Q: What surface does the binder cover on UPF0102 protein BFP76_01445 from Amylibacter?
The target sequence, possibly a single domain: MNASQNYHAGQIAEEIVAQKYVAAGFDVISKRYRRREGEIDLVLGHKDKLYFVEVKKSSSFDKAAERINLHQISRIKNAAMRFLVDTGRKLETEMRFDAALVNGVGQVKVIANAF
The starting 71-residue minibinder: NPEKIRKLLNILLDIYIFYNNLKKSEAEAAAGEDGDPDVPGSTPEANKRFREALRKQLPILTRRFFRVLAQ

Computed backbone of the complex, before any changes:
């Protein structure tokens, strides 16, 4: 699978996950937020709380979960902090960090408070 | 209490992550490397505001740690 195919597969997985959250009443605030400090696949809002979601796609949920590591957690946490600052939100804003696992058939498993 | 311990460890991880990022950002500013035109939102002014926010957040997390510890 070439780099273009990987990019599009990741984009599809992120959209599937975003739609799952929207169906549950969440608002999509940002997609693929990138700063010097790191990146976040999805930023969602619900009842004044922010949800930062890392989307991991693989052939199975177990393989997708193995792709979560401390380096990525660090980049997500730093990017979330930058998001608060850059959007003028208070530093005390409630934040939740989720992992959304997508398997080979497009099913989604959300691990709330994953990190 | 395992849930209390997990909460405390998560706060410590956040402190570690934000402290390291602050130190890295300060070093970049001191080296004249504060800002990257190829990175959205990376200007010296925005990066300075971010460093100021990190400096404010670290004491907040430290107070939260001890508040949870005391519960």
């Amino acid at each position: 699978m070439n780099a273009s195919q990987n990019y599009h597969a990741g984009q599809i997985a992120e959209e599937i996950v975003a739609q799952k959250y929207v169906a549950a009443g969440f608002d999509v605030i940002s997609k693929r937020y990138r700063r010097r400090e790191g990146e976040i696949d999805l930023v969602l809002g619900h009842k004044d709380k922010l949800y930062f979601v890392e989307v991991k796609k693989s052939s199975s949920f177990d393989k997708a979960a193995e792709r979560i590591n401390l380096h990525q957690i660090s980049r997500i946490k730093n990017a979330a902090m930058r998001f608060l600052v850059d959007t003028g939100r208070k530093l005390e804003t409630e934040m939740r960090f989720d992992a959304a696992l997508v398997n080979g058939v497009g099913q989604v498993k959300v691990i709330a408070n994953a990190f | 209490n395992p849930e209390k311990i997990r909460k405390l460890l998560n706060i410590l991880l956040d402190i570690y992550i934000f402290y390291n990022n602050l130190k890295k950002s300060e070093a970049e500013a001191a080296a004249g490397e504060d800002g990257d035109p190829d990175v959205p939102g990376s200007t010296p002014e925005a990066n300075k505001r971010f460093r100021e926010a990190l400096r404010k957040q670290l004491p907040i997390l430290t107070r939260r740690f001890f508040r949870v510890l005391a519960q």

A: It covers a helical face bearing the target's S74, K77, N78, M81, R82 and V85, an arginine-rich stretch from R34 to R36, and a loop carrying L91. The binder meets these with two helices and the loop between them. Every structure and outcome here is computed, with no binding measurements behind it. Each step changes the incumbent, the best binder so far.

Q: Tell me whether the G35S, F50D variant gains or loses affinity.

A: It is predicted to lose heavily, with no reliable pose. In the incumbent, F50 on the second helix lies against the target's E37, M81, R82 and V85, while loop residue G35 only grazes the target's R36. Replacing a well-packed ring with a short, charged side chain is the likelier cause.

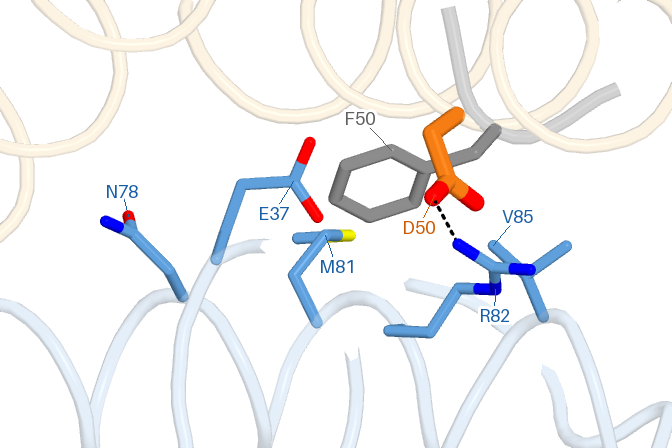
F50D near the target's E37, M81, R82 and V85, with the old side chain gray, the new one orange and target residues blue. Here and below, any dashes link polar atoms that lie close in one sampled model; some don't hold up in repeat predictions, and the text doesn't count them.

Q: Does the S42N, A53G variant hold on more tightly?

A: Seemingly yes, by prediction. In the loop, N42 rests against the target's R36, which serine hardly reaches, perhaps thanks to its longer side chain. On the second helix, G53 gives up most of alanine's contact with the target's L91, so the contacts suggest no benefit there. Both changes enter the incumbent.

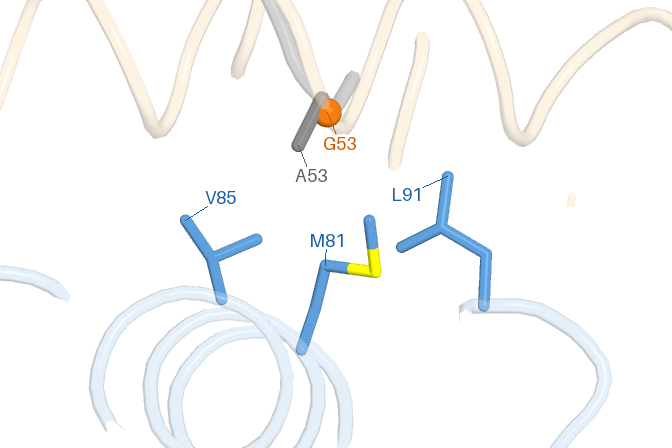
A53G beside the target's M81, V85 and L91.

Q: Do F18L and S25I, on the first helix, help or hurt?

A: They are predicted to hurt badly. F18 covers the target's K77, N78 and M81, and S25 brushes R36; neither replacement keeps a lasting contact. Leucine may be unable to match the ring's broad surface. The binder's Q57 also loses a hydrogen bond to the target's L91 backbone.

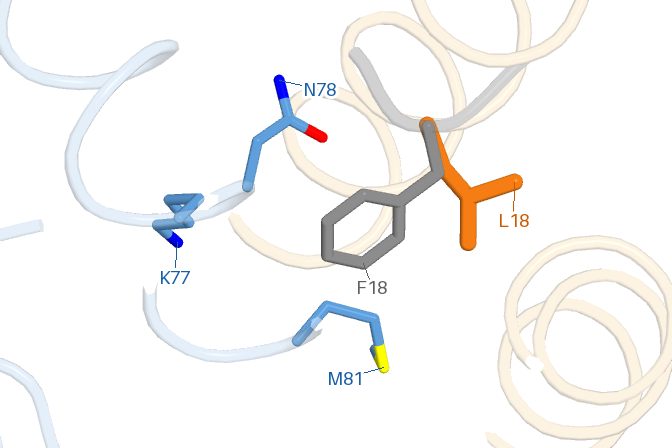
F18L beside the target's K77, N78 and M81.

Q: Is D14E with E28D expected to enhance or reduce affinity?

A: It is expected to reduce it sharply, leaving the pose uncertain. On the incumbent's first helix, D14 forms a salt bridge with the target's K77, and E28 with R36. Both changes preserve charge, so side-chain length may matter at one or both positions.

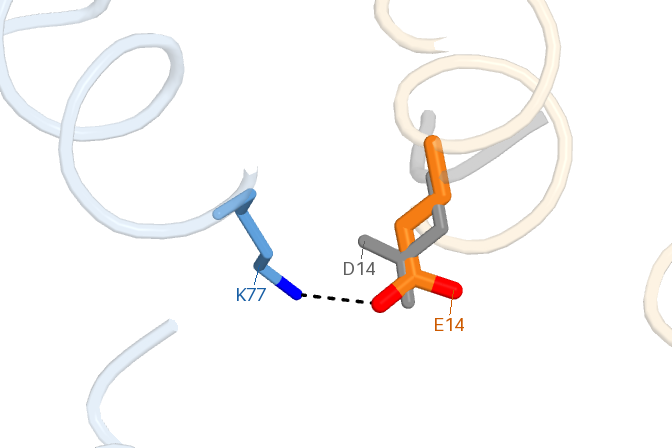
D14E beside the target's K77.

Q: Does the I17T, I60Q variant gain or lose affinity?

A: The model predicts a large loss and cannot place it with confidence. I17 on the first helix sits against the target's S74 and K77, and I60 on the second against L91 and E92. Polar replacements plausibly weaken this packing, though their effects cannot be separated.

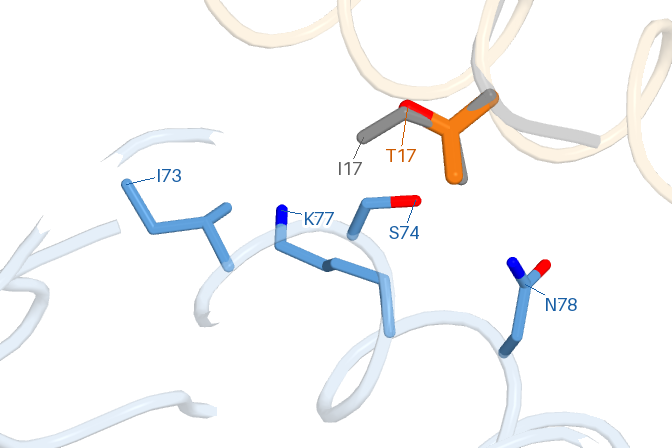
I17T, laid onto the incumbent's pose, near the target's I73, S74, K77 and N78.

Q: Is the grip tighter with D14Y and N47H?

A: Seemingly not; the predicted grip is far looser, with no dependable pose. Tyrosine lacks the charge that pairs D14 with the target's K77. On the second helix, N47 hydrogen-bonds to the target's R82, and a bulkier histidine may not reproduce that geometry.

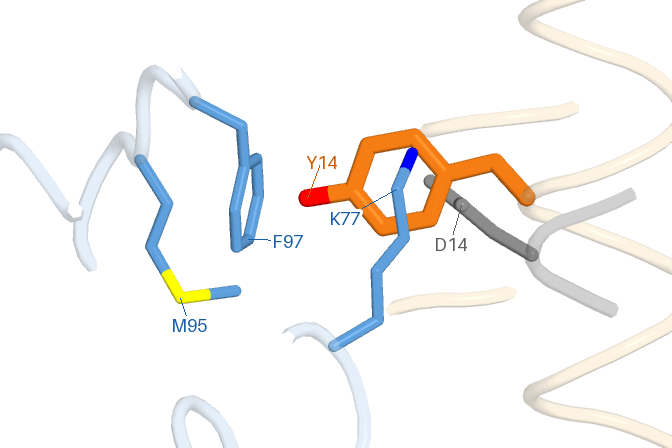
D14Y near the target's K77, M95 and F97.

Q: Do F18M and A46E help or hurt?

A: They hurt greatly in the prediction, which finds no convincing pose. Flexible methionine may be a poor substitute for the ring lying across the target's K77, N78 and M81. A46, on the second helix, only skims the target's R82, and whether glutamate reaches that arginine is unknown.

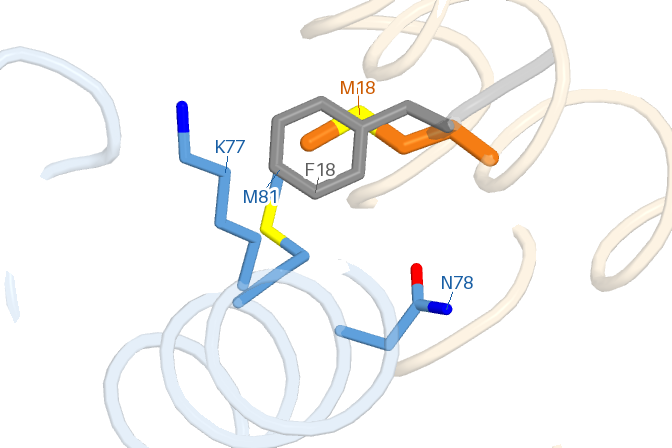
F18M beside the target's K77, N78 and M81.

Q: Should E28A with G53A enhance or reduce affinity?

A: It is expected to do neither. A28 gives up the salt bridge to the target's R36, while A53 regains contact with L91. The binder also loses Q57's hydrogen bond to the target's L91 and I60's contact with E92. These effects may cancel, but the E28 bridge appears dispensable here. The incumbent stays.

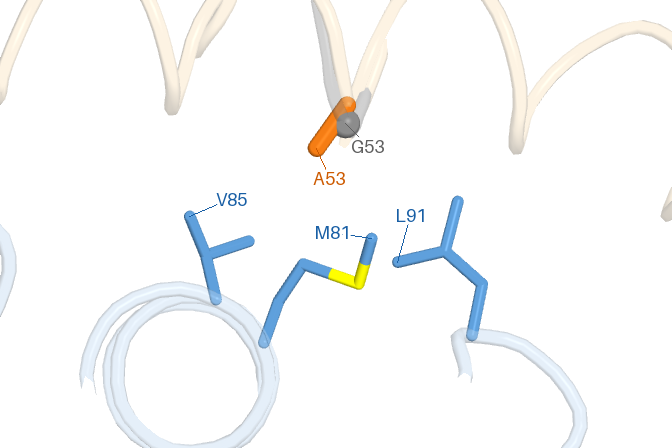
G53A beside the target's M81, V85 and L91.

Q: Tell me whether D14N with I17M gains or loses affinity.

A: It loses a great deal of predicted affinity, and its placement is unresolved. Asparagine keeps D14's size but not its charge attraction to the target's K77. Methionine replaces the branched I17 that fits against S74 and K77. Disturbing both partners of that lysine may explain the loss.

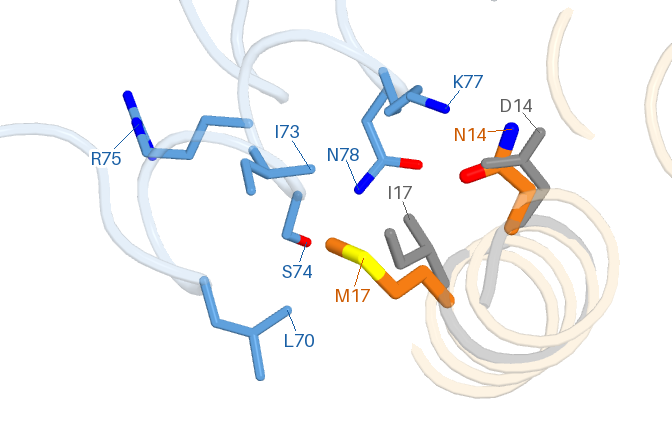
I17M and D14N, laid onto the incumbent's pose, near the target's I73, S74, K77 and N78.

Q: Does the binder hold on more tightly with G35D and G41K in its loop?

A: Seemingly yes, in the model. K41 keeps glycine's backbone hydrogen bond to the target's R82 and adds packing against R35, despite their like charges. The binder's D38 gains a backbone hydrogen bond to the target's R34. Position 35 of the binder has no stable contact before or after. The loop may simply sit better, and both changes are carried forward.

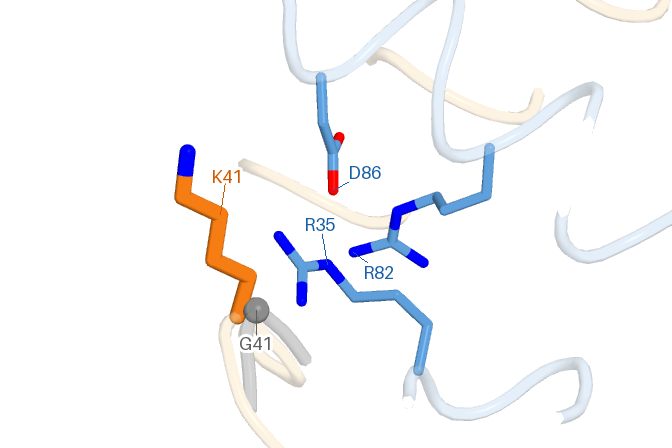
G41K near the target's R35, R82 and D86.

Q: Do F18G, E28W, P40E and N42Y together help or hurt?

A: They are predicted to hurt severely, and the binder shifts. G18 retains just a trace of the ring's contact with the target's M81. W28 leans on the target's R36 without a salt bridge, Y42 keeps a hydrogen bond to R36, and E40, like proline, only grazes R34 and R35. The binder's D14 loses its bridge to the target's K77. Removing the ring may unseat the first helix.

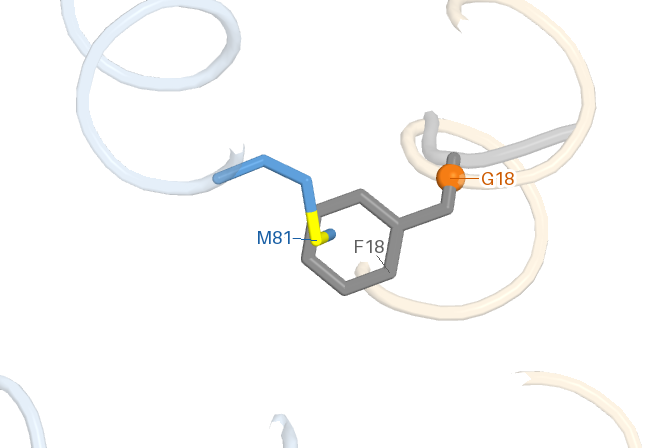
F18G beside the target's M81, with the incumbent laid onto the new pose.

Q: Is combining L13G, N47M, L54V and Q57E expected to enhance or reduce affinity?

A: It is expected to reduce it greatly, with no trustworthy pose. M47 cannot replace N47's hydrogen bond to the target's R82, and E57 puts a charge where Q57 lies against hydrophobic M81 and L91. The binder's L13 lightly touches the target's L70 and I73, and L54 its M81; glycine and valine could also weaken their helices. No single cause stands out.

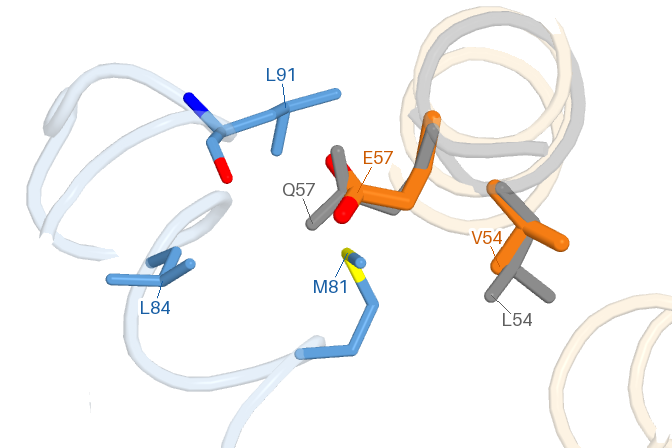
Q57E and L54V near the target's M81, L84 and L91.

Q: Does the A46E, F50E variant gain or lose affinity?

A: It loses heavily by prediction, and its pose is uncertain. Both positions lie near the target's R82, so acids might seem suitable. But A46 scarcely reaches it, and F50 also packs against the target's M81 and E37, where glutamate would offer less hydrophobic surface and meet a like charge.

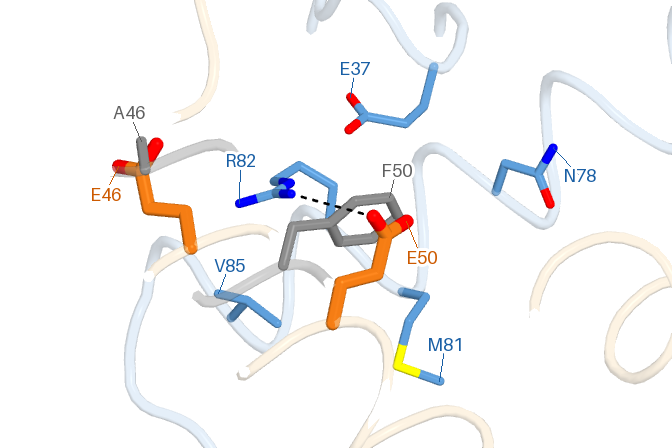
F50E and A46E near the target's E37, M81 and R82.

Q: Does the D14N, E33L variant hold on more tightly?

A: Seemingly not; its modelled grip loosens drastically and the pose moves. N14 leaves the target's K77 for M81, while the binder's F18 slides toward the target's E37 and R82. Loop position 33 has no lasting contact either way, so I suspect the lost salt bridge, which may keep the first helix in register.

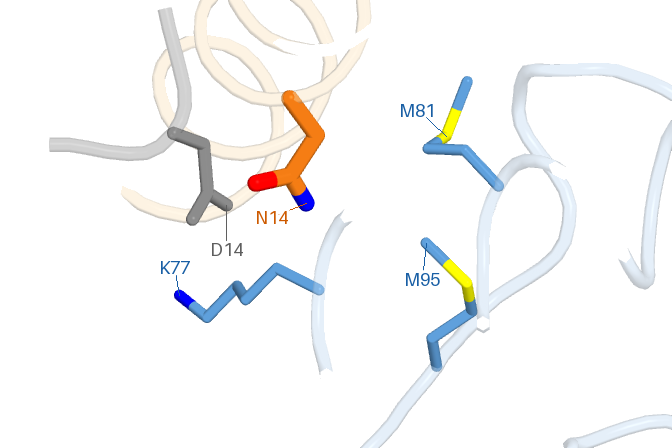
D14N near the target's K77, M81 and M95.

Q: Do G53M and R64H, on the second helix, help or hurt?

A: They are predicted to hurt badly, and no clear pose emerges. G53 faces the target's M81, V85 and L91, while R64 only brushes E92. Alanine is tolerated at 53, but methionine may be too large for the gap.

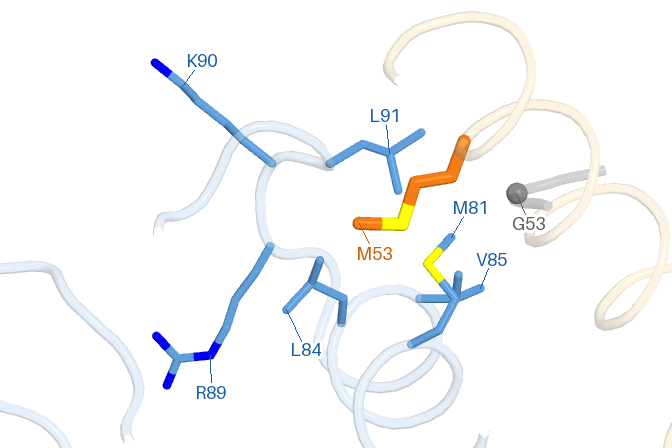
G53M, laid onto the incumbent's pose, near the target's M81, V85 and L91.

Q: Is the set N21G, E52D, K56E and Q57M expected to enhance or reduce affinity?

A: It is expected to enhance it. M57 keeps glutamine's packing against the target's M81 and L91, and its hydrophobicity may suit them enough to offset the lost hydrogen bond. E56 rests on L91 as lysine does, and position 52 stays clear of the target. On the first helix, G21 gives up a hydrogen bond to the target's N78. The binder's D34 gains a salt bridge to the target's R36, while D14 packs less against K77. All four enter the incumbent, sharing the credit.

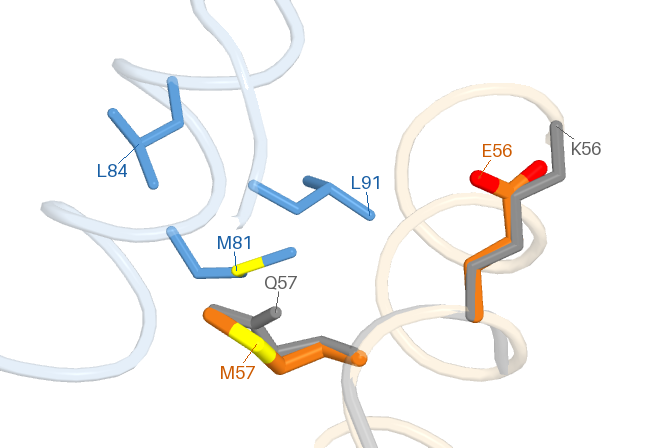
Q57M and K56E near the target's M81, L84 and L91.

Q: Tell me whether K41G with N42S gains or loses affinity.

A: Neither; predicted affinity is about unchanged. Packing against the target's R35 and R36 falls away, as do the contacts of the binder's D38 and P40 with the target's R34. Yet G41 keeps the backbone hydrogen bond to R82, and S42 still hydrogen-bonds to R36, which may suffice. The incumbent stays.

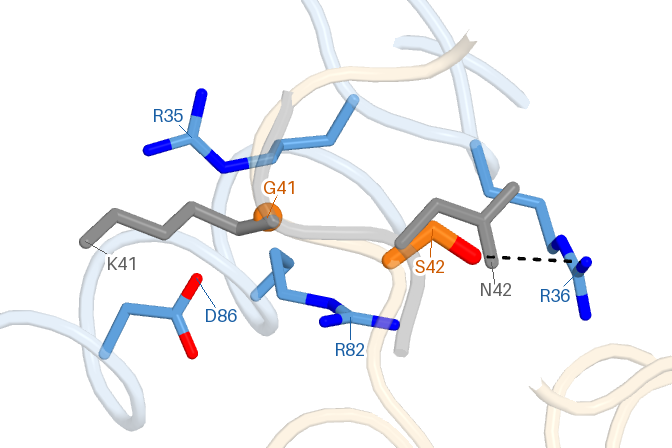
K41G and N42S near the target's R35, R36 and R82.

Q: Does the P40T, N42L variant hold on more tightly?

A: Seemingly not; the predicted grip is much weaker. T40 loses proline's contact with the target's R34, and L42 touches R36 without hydrogen-bonding to it. The binder's D34, D38 and K41 also lose their polar links to the target's R36, R34 and R82, respectively. The loop may depend on proline's rigidity, a polar residue at 42, or both.

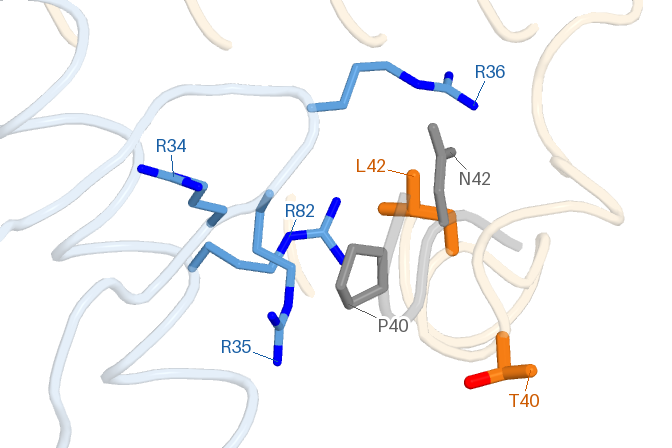
N42L and P40T near the target's R34, R35, R36 and R82.

Q: Which design comes out best overall?

A: The one carrying N21G, G35D, G41K, S42N, E52D, A53G, K56E and Q57M. It is predicted to bind far better than the start, with a confident interface.
Its sequence: NPEKIRKLLNILLDIYIFYNGLKKSEAEAAAGEDDDPDVPKNTPEANKRFRDGLREMLPILTRRFFRVLAQ

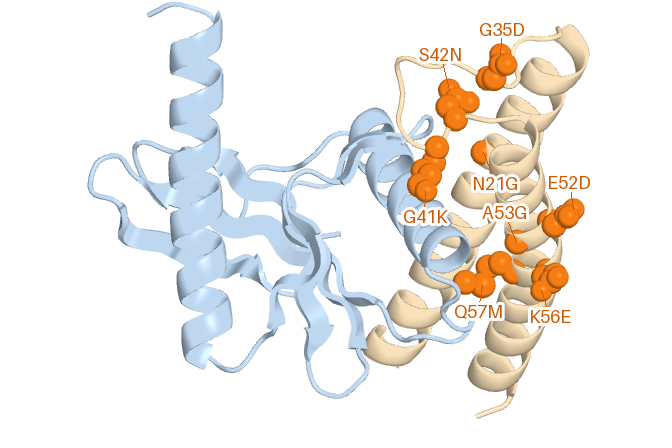
The final complex, with the target pale blue, the binder pale orange and side chains that differ from the start as orange spheres.

Q: What does this target want from a binder?

A: Since changes always come in groups, each position's role is an inference. On the first helix, the predictions favor aspartate at 14 for the target's K77, isoleucine at 17 against S74 and K77, and phenylalanine at 18 across K77, N78 and M81. On the second, they favor asparagine at 47 and phenylalanine at 50 beside the target's R82, a small residue at 53, and hydrophobic side chains at 57 and 60 around the target's L91. In the loop, they favor proline at 40, a backbone at 41 that reaches the target's R82, and a hydrogen-bonding residue at 42 for R36, with D34 supplying a complementary charge.

They argue against replacing either phenylalanine, altering D14 even conservatively, crowding position 53, or putting acids at 50 or 57, however positively charged the target's surface is nearby.